# Antibody Fv substitutions at the interface with a Kazal-like domain

The target was a bacterial Kazal-like domain-containing protein: MKIIILTITTLLLLSCSESSSCVDESLVEQNKACTKEYRPVCGCDGVTYGNNCLAEGAGVTLWTEGSCN

The starting Fv, with heavy chain (HC) and light chain (LC) each numbered sequentially, was: VH: EVQLVQSGAEVKKPGASVKVSCKASGYTFTIYPIHWVRQAPGQGLEWIGGIIPIFDIIKYRQKFQGRVTMTADTSTSTVYMELSSLRSEDTAVYYCAREDIMRIGAVSGLGFDVWGQGTLVTVSS VL: DVQVTQSPSSLSASVGDRVTITCRSSQSLLRDFGKNSLSWYLHKPGKAPQLLIYEASNRFSGVPDRFSGSGSGTDFTLTISSLQPEDFATYYCMQSDLGRATFGQGTKVEIK

Predicted structure:
Amino acid sequence: MKIIILTITTLLLLSCSESSSCVDESLVEQNKACTKEYRPVCGCDGVTYGNNCLAEGAGVTLWTEGSCN
Amino acid sequence: EVQLVQSGAEVKKPGASVKVSCKASGYTFTIYPIHWVRQAPGQGLEWIGGIIPIFDIIKYRQKFQGRVTMTADTSTSTVYMELSSLRSEDTAVYYCAREDIMRIGAVSGLGFDVWGQGTLVTVSS
Amino acid sequence: DVQVTQSPSSLSASVGDRVTITCRSSQSLLRDFGKNSLSWYLHKPGKAPQLLIYEASNRFSGVPDRFSGSGSGTDFTLTISSLQPEDFATYYCMQSDLGRATFGQGTKVEIK
């Protein structure tokens, strides 16, 4: 019974915020001072950003080094 | 409104060069890639190259490597494409196009959403 | 180099017909997180190309819902569910990646 309740709650939270859980609008910094260094990262939104600073400024909360495959 | 406005038609002789301009307006020029695409009579669309101004990234189709030069002038929001050593098979309509992006800083795109009106380049002896 | 091949090269159809155009890529276009870097365009003589579909299946703004895209990886399809007179045109698929792009050779759709 506990496992079912936790699973449902987890799925509802993921479902309710799936499109916005990667991108947190409160973290957006449109004028963030970033270098123009090209060192691409793949955001959790499936978008390649030119560097990690730009991903942060877009509100992306998780990324990996390198372009999206 | 977002617009790309290209320079006018050109008539050239074989061996000459042509430089086509593409002026952007209505958006922040440096954050969107700009591409050049041509269509020769009776042929399909052919990608020539692209430029990502914010990173100074320029890519050319291998076929055009050595004959094409693309530049961006941030102060006028204008991209230029110069094609040298022209041949009759370079007769085509040349388009510039903006690659849409999901967010500022993105380099993976959503397709070419805004196109210039096209520039006819005719190469004839 | 990524190559994309369309089929057929041309077709003729009547108003109201269902039309299907395929695009095959020499390499998988499937990105991390389930995205495919493939778009579809409509091109009419004397006009600039128009974006129809991006990321394989998303309709671009203002595109009628009779246009749909499907597929993943290497095999993609554009479908027009009920062909209209204004749909005669040449259709192109395009792959794109990090400042590069490749068009298919095009499919000319003629109205009978």

Every structure and binding outcome described here was computed, not measured.

## CDR-L1 and CDR-H3

Introduced into the starting Fv, HC V107->H + LC F33->E severely compromised predicted affinity. In the parent, HC V107 of CDR-H3 lay against target Y38 and T48 and shared a backbone hydrogen bond with T48. LC F33 of CDR-L1 covered target C42, C44 and G46. The mutant could not be placed reliably on the target. Polar side chains may have suited these uncharged patches poorly, although the two effects could not be separated.

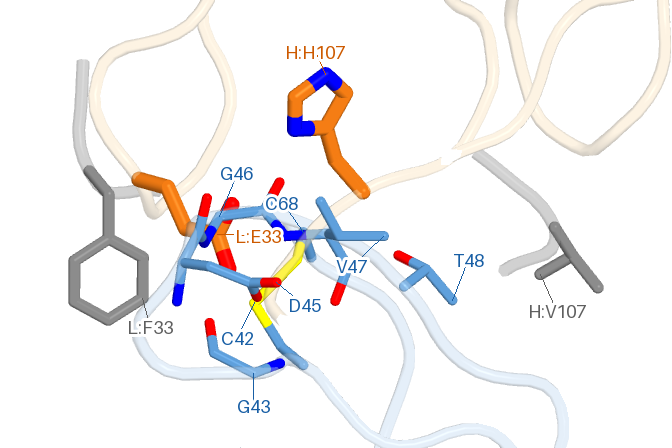
HC V107->H + LC F33->E overlaid on the parent's pose near target C42, G46 and T48, with old side chains gray, new ones orange and target residues blue. These views use one predicted model apiece and draw its polar contacts as dashes; the text goes by what most predictions agree on, which may be fewer bonds.

With LC F33->I + LC K35->Y, the Fv was predicted to bind worse than the parent. The pair removed the ring over target C42, C44 and G46, along with a lysine that grazed target D45 and G46. No dependable binding geometry emerged, and either substitution could have been responsible.

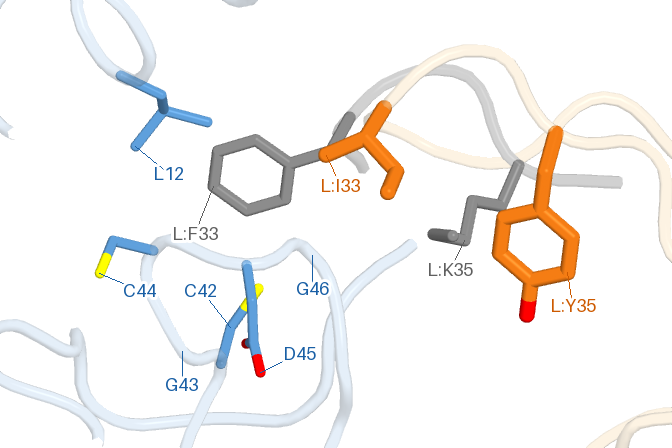
LC F33->I + LC K35->Y beside target C42, C44, D45 and G46.

For LC L30->V + LC K35->P, binding was expected to be weaker than the parent's. Both CDR-L1 residues had been peripheral, with LC L30 just reaching target N69, and the mutant's placement was uncertain. Proline removed a positive charge near target D45 and may also have distorted the loop.

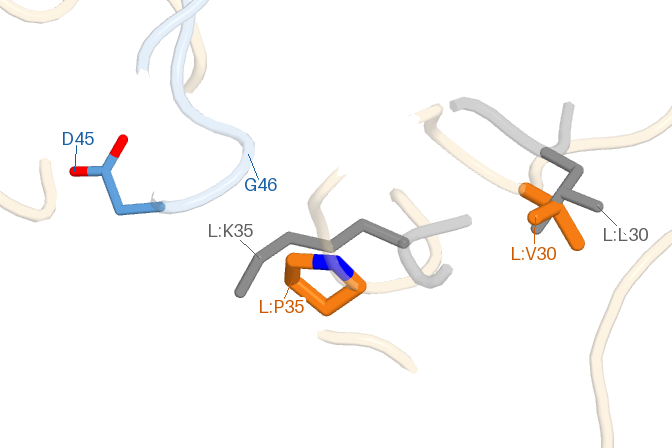
LC L30->V + LC K35->P with target D45 and G46.

The mutant LC K35->N showed a loss in computed affinity. Its contacts could not be assigned, but this single substitution indicated that the lysine mattered despite its marginal contact. Attraction to the acidic target D45 would fit all three uncharged replacements, although the parent showed no salt bridge from this lysine.

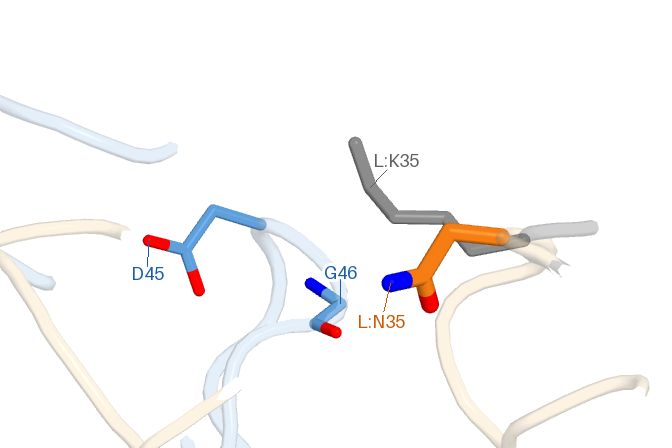
LC K35->N superimposed on the parent's pose, next to target D45 and G46.

On its own, HC V107->T compromised predicted affinity. Threonine resembles valine in shape but carries a hydroxyl in place of one methyl group. The model gave no trustworthy arrangement for the mutant, so a need for nonpolar contact with target Y38 and T48 remained an inference.

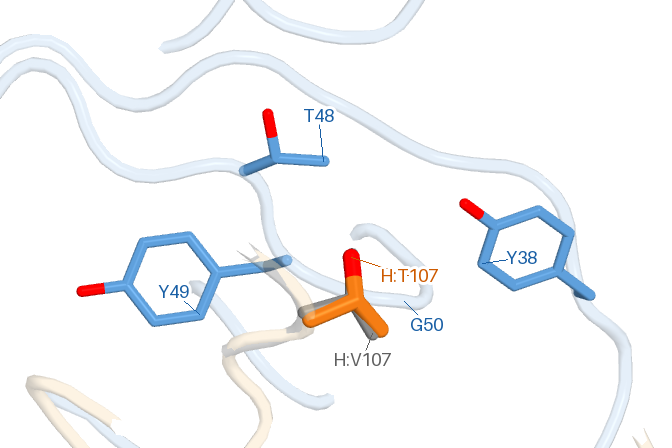
HC V107->T with target Y38, T48, Y49 and G50.

When HC G105->I was made, the Fv was predicted to bind far worse. This CDR-H3 glycine had formed a main-chain hydrogen bond with target G50, and the mutant's position was unresolved. A bulky, branched residue may have prevented that close approach or disfavored the loop's conformation. The starting Fv remained the parent.

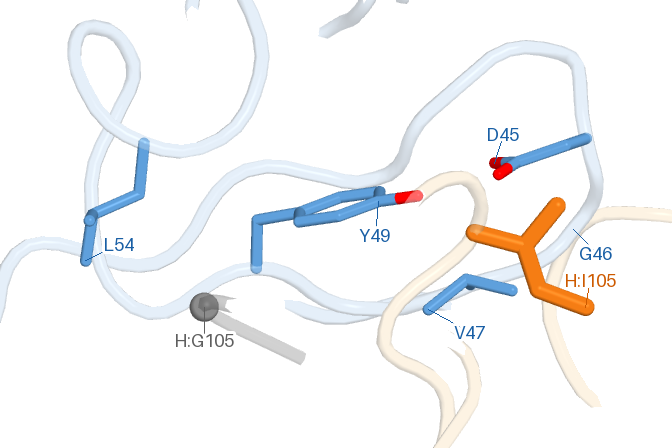
HC G105->I overlaid on the parent's pose near target V47, Y49 and L54.

## CDR-H2, CDR-H3 and the light-chain loops

For HC I54->F + LC D32->Q, binding was expected to be stronger than the parent's, and the mutant became the new parent. In CDR-H2, HC I54 had only brushed target K36, whereas the larger phenylalanine rested against it. LC Q32 retained the aspartate's contact and hydrogen bond with target N69, added another bond to N69 through its own backbone, and reached target C68.

Elsewhere, HC F55 gained contact with target E37, while HC S108 lost a hydrogen bond to the target T48 backbone. Closer packing at both substituted sites plausibly helped, but neither substitution could be credited alone.

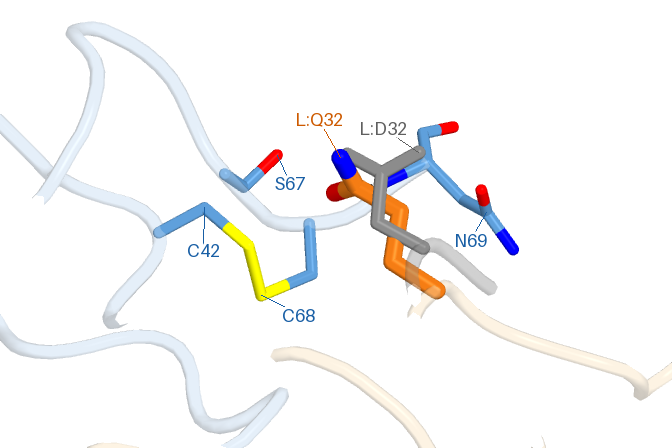
LC D32->Q with target C42, S67, C68 and N69.

Against this parent, HC V107->W + LC L98->H showed a loss in modelled affinity and was not retained. HC V107 had contacted target T48, and LC L98 of CDR-L3 had lain against target T48 and S67. The new contacts could not be established. Tryptophan may have been too large for the valine's site, or histidine too polar for the leucine's.

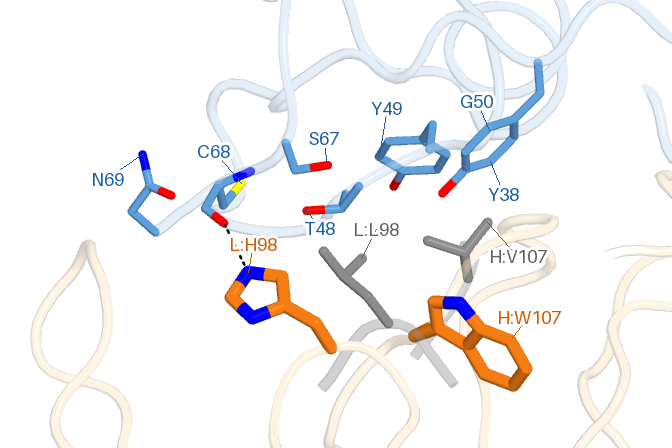
HC V107->W + LC L98->H near target Y38, T48 and S67.

Introduced into CDR-H3, HC M102->P improved predicted affinity and was carried forward. Methionine and proline both lay against target V47, so the contacts did not explain the gain. Proline restricts backbone motion and may have held the loop in a shape suited to binding.

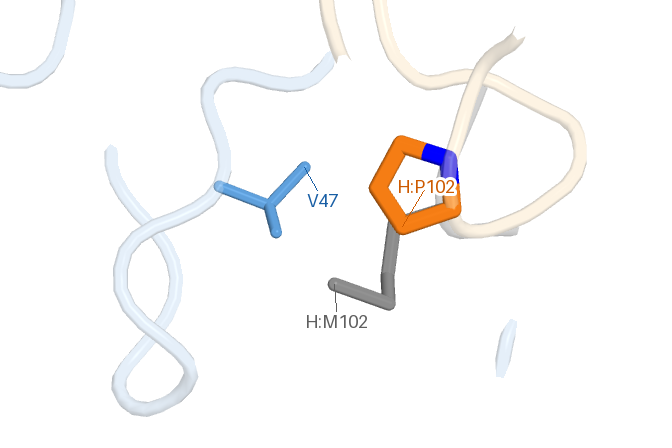
HC M102->P beside target V47.

With HC F55->P + LC F33->L, the Fv was predicted to bind far worse than the parent. HC F55 had spanned target K36, E37, Y38, G50 and L54, while LC F33 had covered target C44 and G46. Without these rings, no well-defined complex was obtained. Loss of the broad CDR-H2 contact was a plausible cause, but the LC substitution may also have contributed.

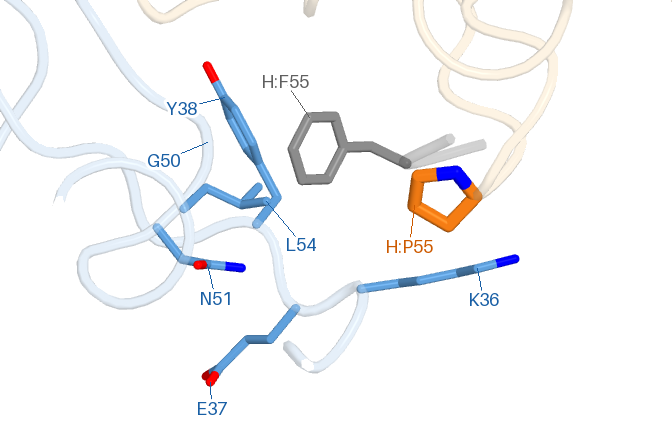
HC F55->P superimposed on the parent's pose among target K36, E37, Y38, G50 and L54.

## The target's C-terminus and the surface around D45

For LC Q32->S, binding was expected to be on par with the parent's. In this parent, the glutamine rested against target C42, whereas the shorter serine only skimmed target C42, G46, C68 and N69. Close packing here therefore appeared dispensable. Glutamine was kept.

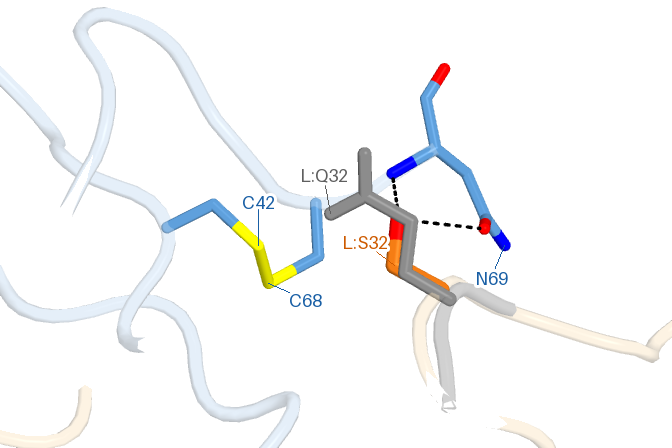
LC Q32->S with target C42, C68 and N69.

The mutant HC R103->M showed a large loss in computed affinity. The CDR-H3 arginine had formed a salt bridge with target D45, hydrogen-bonded to target Y49 and contacted target V23 and A58. Methionine settled against target V47 and Y49, and LC F33 gained contact with target D45. This packing apparently could not replace the arginine's charge and hydrogen bonding.

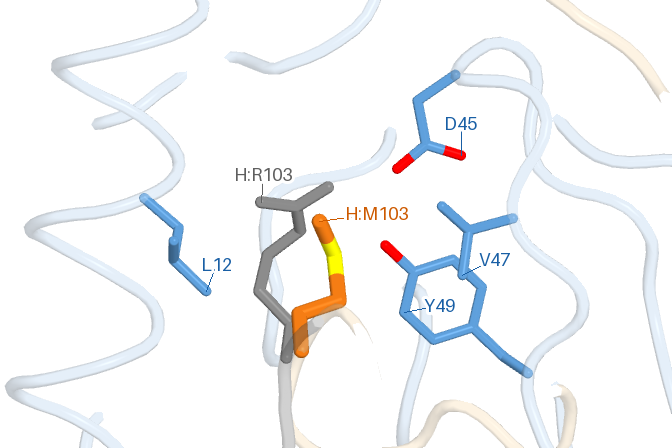
HC R103->M near target D45, V47 and Y49, with the parent overlaid on the mutant's pose.

Placed in CDR-L1, LC Q32->L left predicted affinity about the same and was not adopted. Leucine kept the contact with target C42 and added packing and a backbone hydrogen bond with target C68. LC R31 also reached target C68, LC F33 met target C42, and LC D97 hydrogen-bonded to target N69. These additions brought no evident benefit, consistent with the tolerance seen for serine.

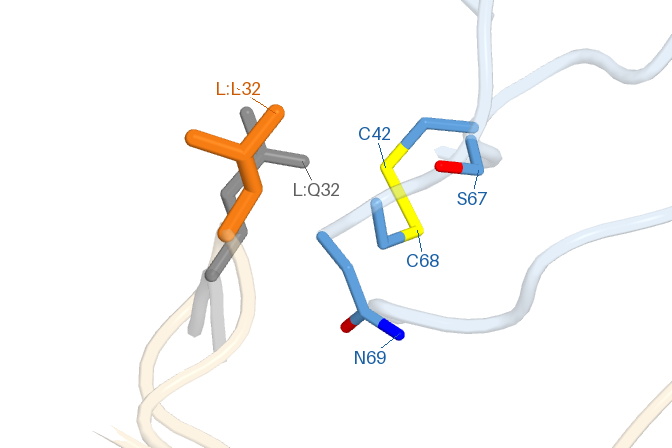
LC Q32->L beside target C42, S67, C68 and N69.

## Peripheral CDR1 positions and the contact with target T48

When HC I31->D was made, the Fv was predicted to bind better, and this mutant became the parent. Neither residue at this CDR-H1 position touched the target consistently, so direct contacts offered no explanation. An effect on loop conformation or longer-range electrostatics was possible.

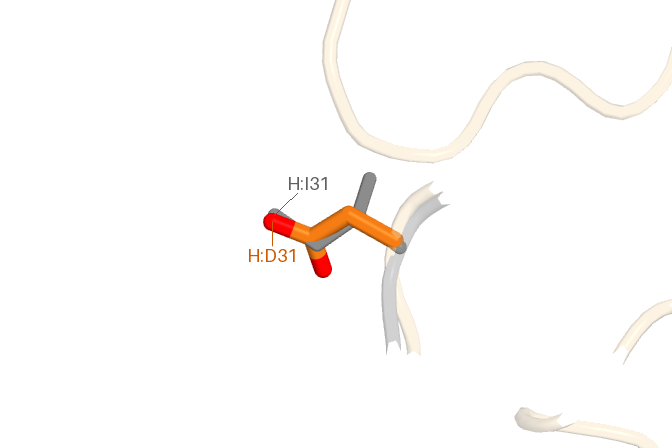
HC I31->D, with no target residue near enough to be shown.

For HC V107->A + LC R31->L, binding was expected to be weaker than the parent's, and neither substitution was kept. Alanine preserved the backbone hydrogen bond with target T48 but lost the valine's packing against target Y38, T48 and G50. LC L31 sat against target C68 and N69, which the arginine had only grazed. Although the two effects were not separated, a site favoring a medium-sized nonpolar side chain would fit all four replacements of HC V107.

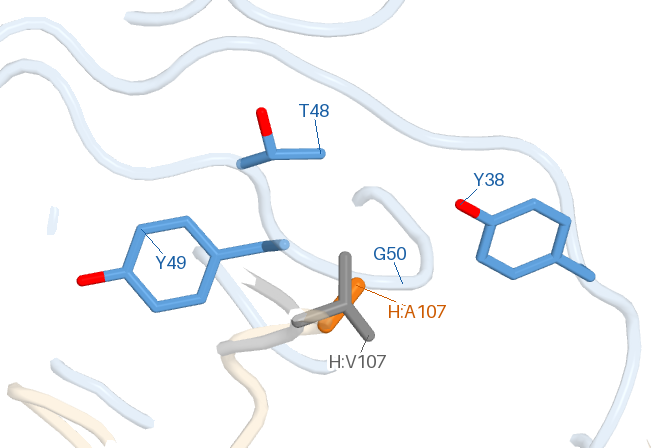
HC V107->A with target Y38, T48, Y49 and G50.

## The interface as a whole

The best design carried HC I31->D + HC I54->F + HC M102->P + LC D32->Q. Its predicted binding was far better than that of the starting Fv, and its interface was modelled with moderate confidence.

Its sequence was: VH: EVQLVQSGAEVKKPGASVKVSCKASGYTFTDYPIHWVRQAPGQGLEWIGGIIPFFDIIKYRQKFQGRVTMTADTSTSTVYMELSSLRSEDTAVYYCAREDIPRIGAVSGLGFDVWGQGTLVTVSS VL: DVQVTQSPSSLSASVGDRVTITCRSSQSLLRQFGKNSLSWYLHKPGKAPQLLIYEASNRFSGVPDRFSGSGSGTDFTLTISSLQPEDFATYYCMQSDLGRATFGQGTKVEIK

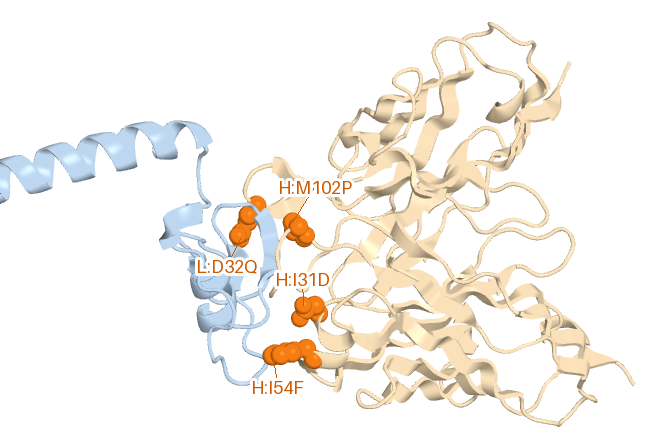
The final complex, with the target pale blue, the Fv pale orange and side chains that differ from the start as orange spheres.

The predictions favored a CDR-H3 that bonded backbone to backbone with the target, through HC G105 to target G50 and through HC V107 and S108 to target T48. Within that loop, they preferred proline at HC 102, glycine at HC 105 and a compact, nonpolar valine at HC 107. They also strongly favored arginine over methionine at HC 103. Its salt-bridge partner was target E25 in the final model and target D45 earlier, so the value of a positive charge was clearer than its exact pairing.

Around this core, the favored design placed aromatic rings at HC 54 against target K36, at HC 55 across the patch around target Y38, and at LC 33 over target C44 and G46. HC I57 and LC L98 added aliphatic contacts with target Y38 and T48, respectively. None of these five positions was varied alone. Single substitutions supported lysine at LC 35 and aspartate at HC 31, while LC 32 accepted glutamine, serine or leucine about equally.

The predictions disfavored adding bulk at HC 105, changing the size or polarity of HC 107, and removing the positive charge at HC 103 or LC 35. On the evidence of paired substitutions only, they also disfavored giving up the rings at HC 55 and LC 33.